Designing a minibinder against ribosomal protein bS6

The target was bS6, a protein of the small ribosomal subunit, from a Halanaerobiaceae bacterium. Its site was mainly a sheet surface and an adjoining loop, with hydrophobic side chains bordered by charged ones.

Target sequence: MTRLYETAFVLRPDLEEEARDALLERIKGIITDNQGEIVEVDVWGNKKLAYEINKYDTGFYVIMTFKGGTALVKELERNFRILDGVLRSLVINKEG

Starting binder, 86 residues: QDIPAEILRIPGVEAVQEPEDDPPGRRSFFMRARNADETAEKVVRWLRKRLGLSESVPIEVNIVRSPKNQDPNGPAIIQIHIIEDQ

Predicted starting complex, target first:
Amino acid sequence: MTRLYETAFVLRPDLEEEARDALLERIKGIITDNQGEIVEVDVWGNKKLAYEINKYDTGFYVIMTFKGGTALVKELERNFRILDGVLRSLVINKEG
Amino acid sequence: QDIPAEILRIPGVEAVQEPEDDPPGRRSFFMRARNADETAEKVVRWLRKRLGLSESVPIEVNIVRSPKNQDPNGPAIIQIHIIEDQ
């Protein structure tokens, strides 16, 4: 069953633009490779964190809206846990 | 109980994570929320009561919004950090 989801994630601010863009494309690829459809990508950019996360006091914020099934969501969440450049992540079922 | 699951029941909270990488003496919550200013106030009040935190325990709140939508009553990312005396 395909549903509308949103993911919000924070990337390391010290990634060079090329490395950050590659990481973002990798995250998009997880969605598209698992029968997902990207609806919108909203790049917020570098924003202050309330407290340091691993000695970073800023993070690069991205919000993606996508359609997919629960298997995609599980795979996306798994990848967020192991991708070194991802400091924080959330996935929200917008239909739910 | 599961504090993140309880926070998720507060009106306005859409998702919440308690990070596993907080340093000793710190407890934090990373969340997505509607009506972010109001929701942040509700969550802070709830946390003080639920965790028995005196008014002297610092709780820091950071609200992060889309550059395209800065409405204080709109959606946001809310970060809450409790500095506990551990």

All structures and binding effects described here were computed, and none was measured. Each mutant was made from the best design so far and compared with it. Mutations always refer to the binder.

The first mutant, F30Y+R32Q, had far weaker predicted binding. On the binder's second strand, F30 had rested against the target's V10, Y61, R88 and L90, while R32 had formed a salt bridge with target E6. Tyrosine added a hydroxyl to a largely hydrophobic contact and glutamine removed a charge. Either could have been costly, but the mutant could not be placed reliably enough to tell.

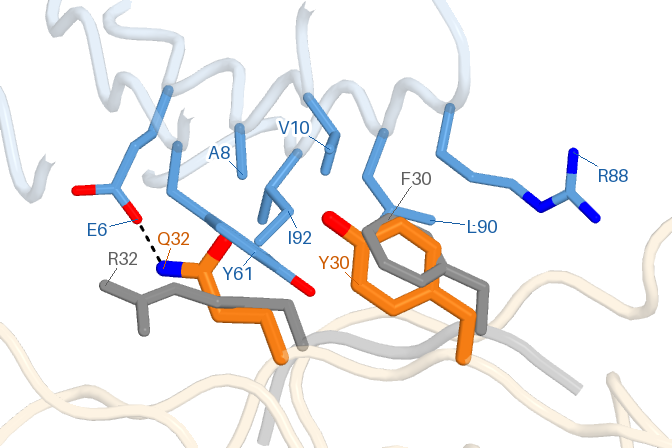
F30Y+R32Q near target E6, V10, Y61 and L90, with old side chains gray, new ones orange and target residues blue. Only one of the repeated predictions is pictured each time, with dashes for its possible hydrogen bonds; only those that persist from model to model count as bonds in the text.

Predicted affinity fell with E14T+P67K. Threonine, on the first strand, lost E14's salt bridge to target K94 and most of its contact with I92. In a binder loop, lysine gave up proline's packing against target W44 and only grazed K47, a like charge. Neither mutation was carried forward.

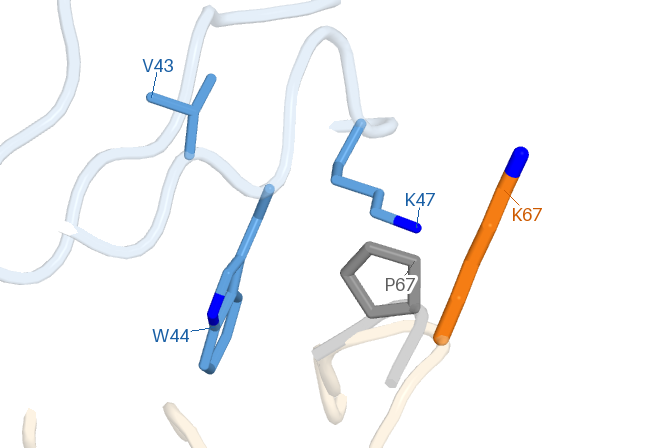
P67K beside target V43, W44 and K47.

A15G was predicted to strengthen binding and became the best design so far. Alanine on the first strand had packed against the target's L90 and I92, which glycine hardly reached, while binder F30 gained contact with target S89. Removing the methyl group may have let the strand settle more comfortably, since the contact lost at this position could not itself explain a gain.

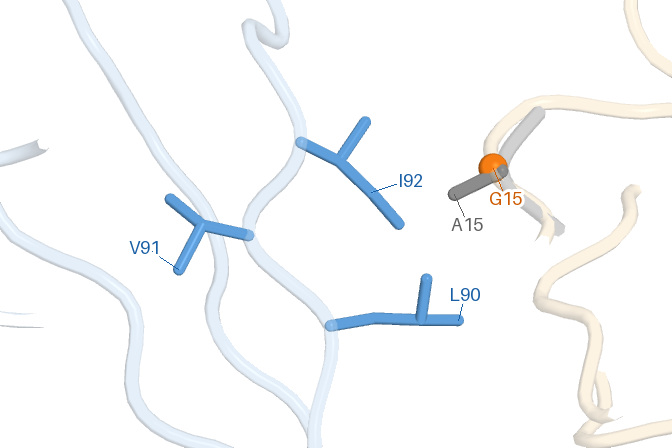
A15G opposite target L90, V91 and I92.

With S28A+R32T+S66V, predicted affinity decreased sharply. Alanine on the second strand lost serine's hydrogen bond to target Y51, and valine in the loop lost one to target D42. Threonine touched target L90 but gave up arginine's salt bridge to E6. Nonpolar contacts apparently made poor substitutes for these polar pairings, although the cost could not be divided among them.

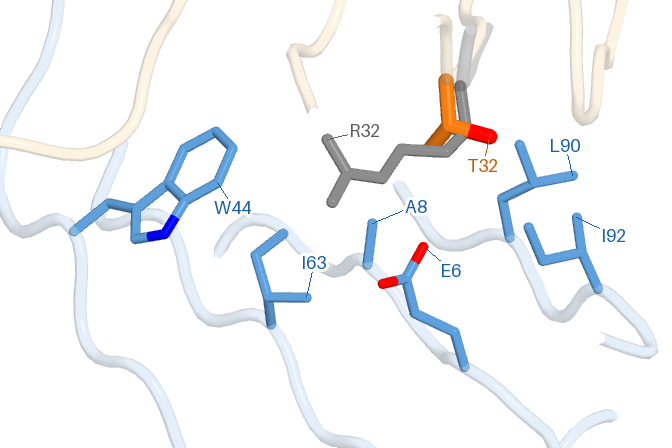
R32T among target E6, W44, L90 and I92.

E14L+P67L left predicted binding about the same and was not kept. The salt bridge to target K94 and the packing on W44 disappeared again, while binder D22 gained a salt bridge to target R88. Neither E14 nor P67 therefore seemed indispensable.

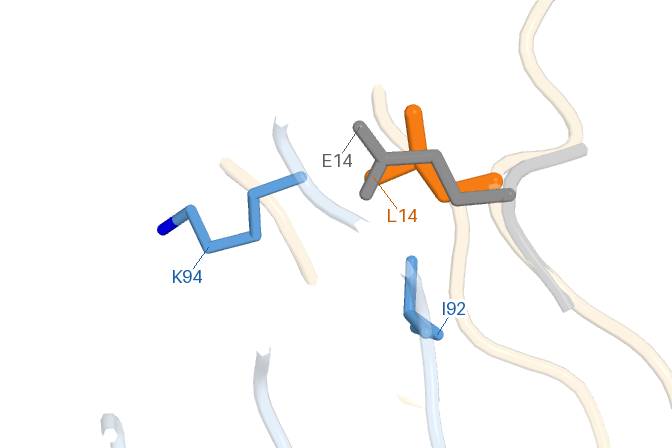
E14L near target I92 and K94.

Predicted affinity also held steady with N62E+H81E, which was set aside. The glutamates, on the third and fourth strands, still lay against the target's A50 and Y51, respectively. N62's hydrogen bond to the backbone of target K48 was lost, and binder D22 again paired with target R88. This edge of the site appeared to tolerate acidic side chains.

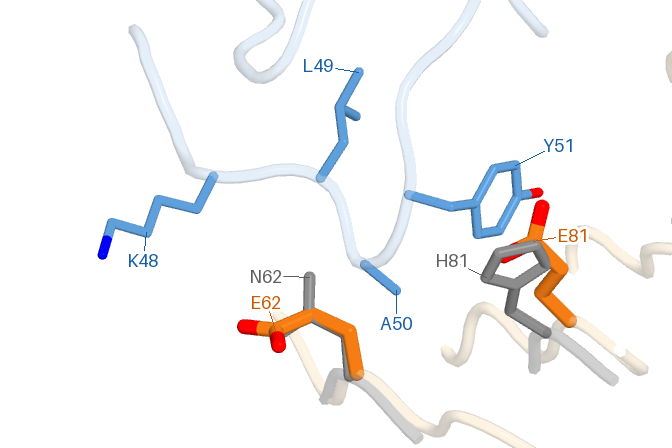
N62E+H81E along target K48, L49, A50 and Y51.

G15A+Q17K+M31L underperformed in silico. Alanine restored packing on the target's L90 and I92, and lysine, farther along the first strand, made new hydrogen bonds to target S89. Leucine only brushed target L90, as methionine had, and binder R32 lost contact with target W44. Since glycine had been favored on its own, the returning methyl group was the likeliest cause.

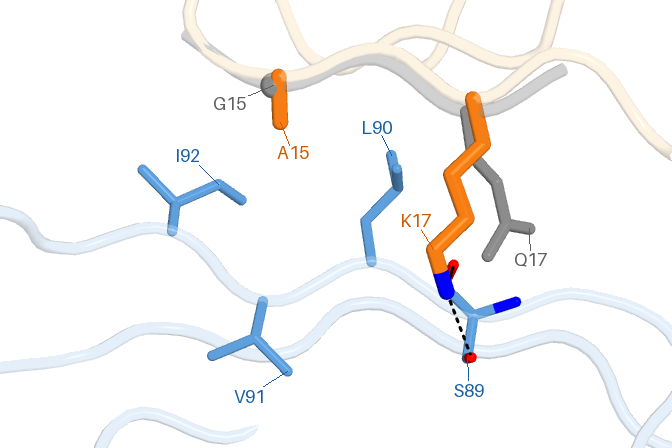
Q17K and G15A beside target S89, L90, V91 and I92.

Predicted affinity rose with Q17K+N62S+V64S, the new best design so far. Lysine hydrogen-bonded to target S89, which glutamine had scarcely touched. On the third strand, S62 stayed against target A50 without the bond to K48, and S64 kept only W44 of valine's target partners W44, K47 and Y61. Elsewhere, binder D22 paired with target R88 and binder F30 reached target A8. Smaller side chains may have eased the fit, but no single mutation could be credited.

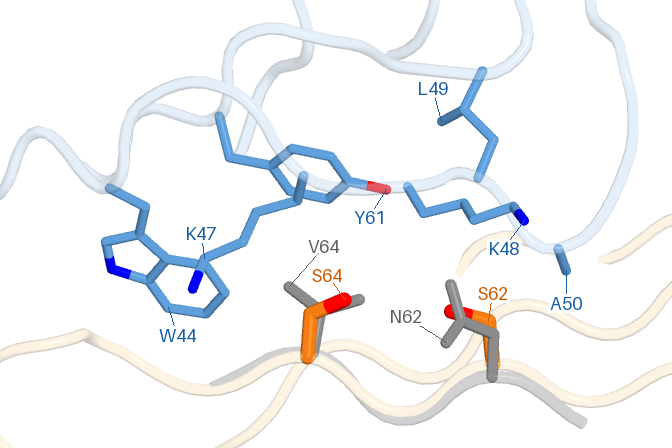
V64S and N62S facing target W44, K47, K48, A50 and Y61.

R32W+S64Y+K68Y was predicted to weaken binding greatly. Tryptophan spread over the target's W44, I63 and I92, but made a hydrogen bond to E6 in place of the salt bridge. Y64 packed on target W44, K47, K48 and Y61, while Y68 in the loop stayed peripheral. The added contact did not pay off, perhaps because the rings crowded the interface or because the charge pair was gone.

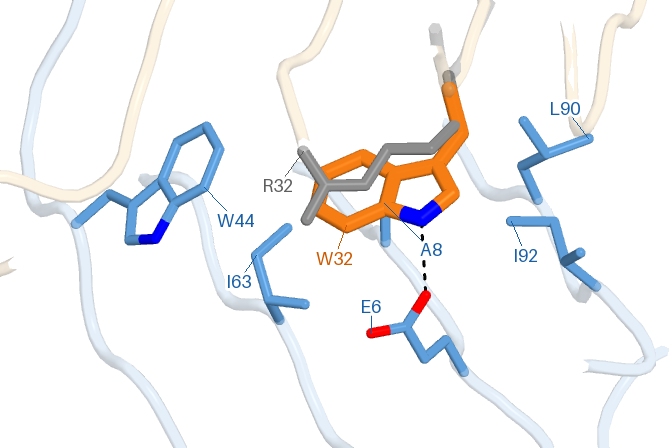
R32W among target E6, W44, I63 and I92.

D2S+V61T+Q79G made little difference to predicted binding and was not adopted. Binder position 2 had no lasting target contact, and position 61, on the third strand, only skimmed target A50 before and after. Glycine on the fourth strand removed Q79's hydrogen bond to target Y61, which suggested that this bond was dispensable.

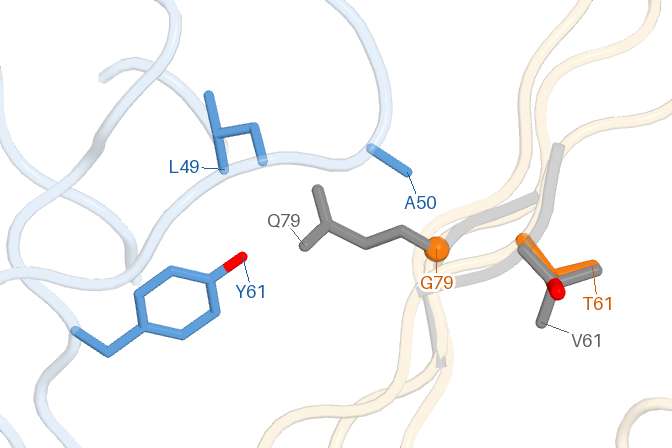
Q79G and V61T near target L49, A50 and Y61.

For N35K+V61T, predicted affinity was essentially unchanged, and the best design so far stood. Loop position 35 made no stable contact as either residue, and threonine, similar in shape to valine, again only grazed target A50.

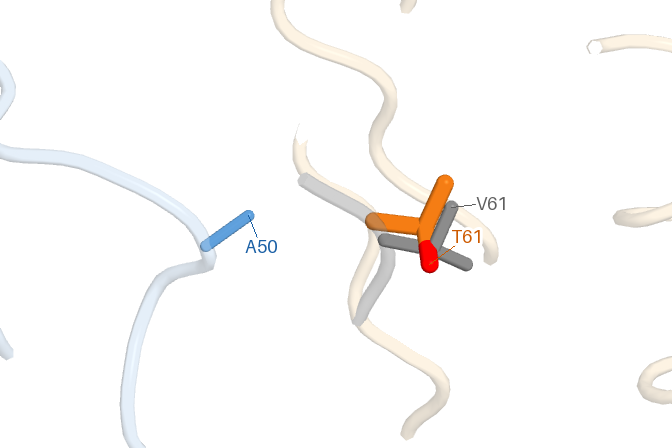
V61T next to target A50.

Predicted binding was weaker with F30L+Q79G. Phenylalanine had covered the target's A8, V10, R88, S89 and L90, whereas leucine made only glancing contact with R88, S89 and L90. Glycine again lost the bond to target Y61. Because Q79G had been tolerated earlier, suspicion fell on leucine, or on shrinking both side chains together.

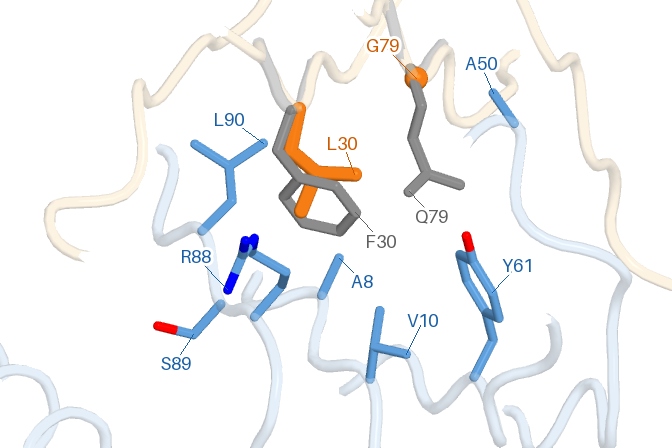
F30L+Q79G over target A8, V10, Y61, R88 and L90.

P19A performed on a par with the best design so far in silico and was not retained. Alanine in this loop lost most of proline's packing against target R88, while binder R26 replaced S28 against target Y51. The proline contact seemed to contribute little.

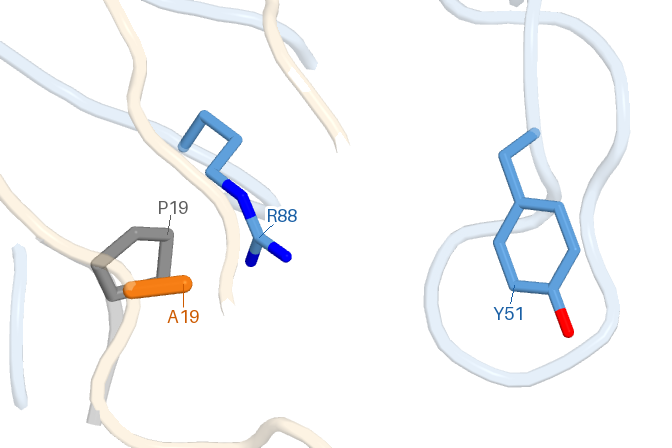
P19A with target Y51 and R88.

Predicted affinity decreased with E14L+G15A. Leucine replaced a glutamate that by then hardly touched the target. Alanine once more packed on target L90 and I92, and binder F30 lost contact with target A8. As E14L had been tolerated alongside P67L, the result again pointed to a preference for glycine at 15.

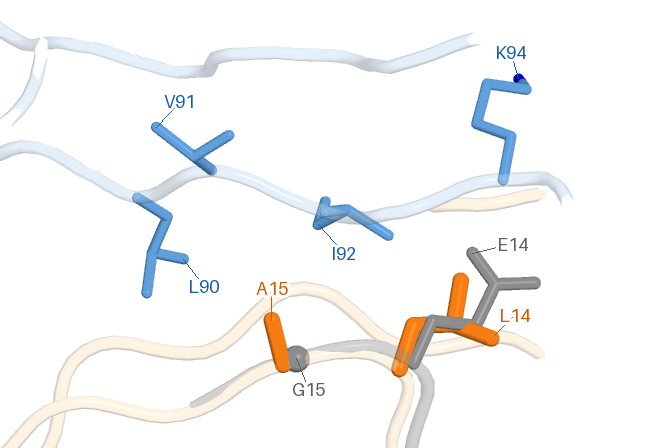
G15A and E14L beside target L90, I92 and K94.

V16M+E20L+I77M was predicted to weaken binding. Position 16 remained at the fringe of target L90, and loop position 20 still had no steady partner. On the fourth strand, methionine kept isoleucine's contacts with the target's W44, Y61 and I63 and reached A8, which binder F30 lost. The contacts gave no clear explanation, though methionine is more flexible and less strand-favoring than the branched residues it replaced.

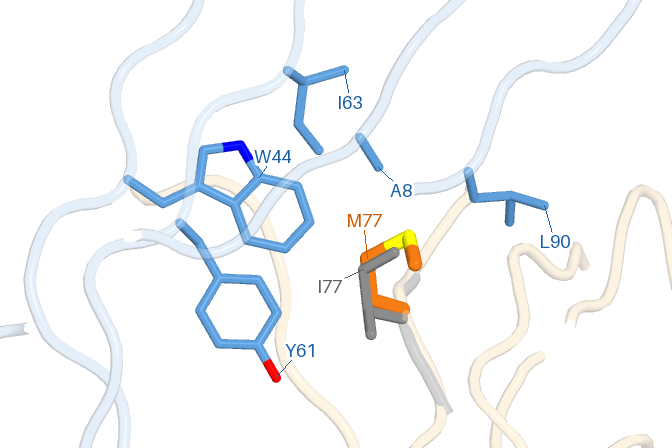
I77M against target A8, W44, Y61 and I63.

F30I+Q79I outperformed the best design so far in silico and replaced it. I30 kept only target L90 of phenylalanine's partners, and I79 exchanged the hydrogen bond to target Y61 for light contact with V10, L49 and Y61. Binder R26 and E60 gained contacts with target Y51, including a hydrogen bond from R26. Two strand-favoring hydrophobic residues may have seated the sheet better, but their separate effects were unknown.

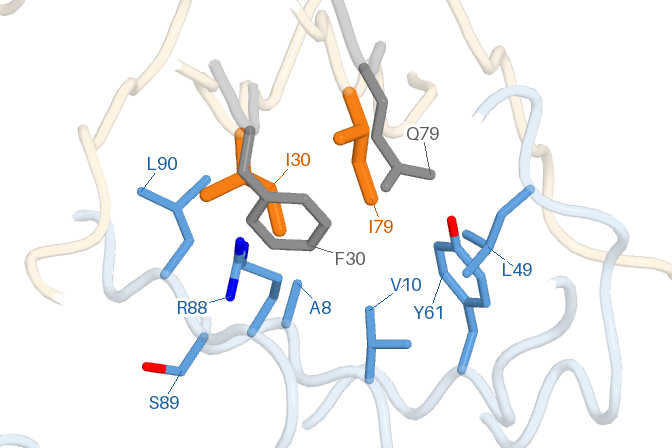
F30I+Q79I facing target V10, L49, Y61 and L90.

That mutant was the best overall. It carried A15G+Q17K+F30I+N62S+V64S+Q79I, with a confidently modelled interface and far stronger predicted binding than the start.

Final binder: QDIPAEILRIPGVEGVKEPEDDPPGRRSFIMRARNADETAEKVVRWLRKRLGLSESVPIEVSISRSPKNQDPNGPAIIIIHIIEDQ

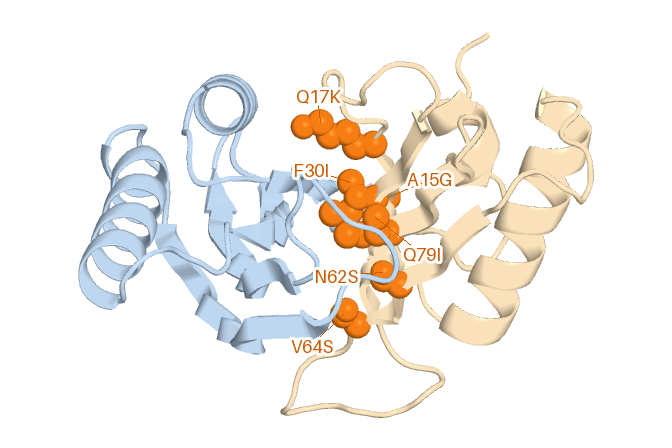
The final complex, with the target pale blue, the binder pale orange and side chains that differ from the start as orange spheres.

The predictions favored a hydrophobic center without excess bulk: binder I77 against the target's A8, W44, Y61 and I63, and I30 against L90, accompanied by I79. The clearest single preference was glycine at 15, opposite target L90 and I92. Serines at 62 and 64 and lysine at 17, bonded to target S89, were favored as a group.

Around that center, the favored design paired binder R32 with target E6, binder D21 and D22 with target R88, and binder S66 with target D42. Binder R26, E60, H81 and I83 surrounded target Y51. Every mutant that replaced R32 had far weaker predicted binding, although each carried other mutations too.

The predictions argued against removing that arginine, restoring alanine at 15, trading several polar pairings for nonpolar contact, or adding large rings at 32 and 64 together. On this target, more contact often failed to mean stronger predicted binding.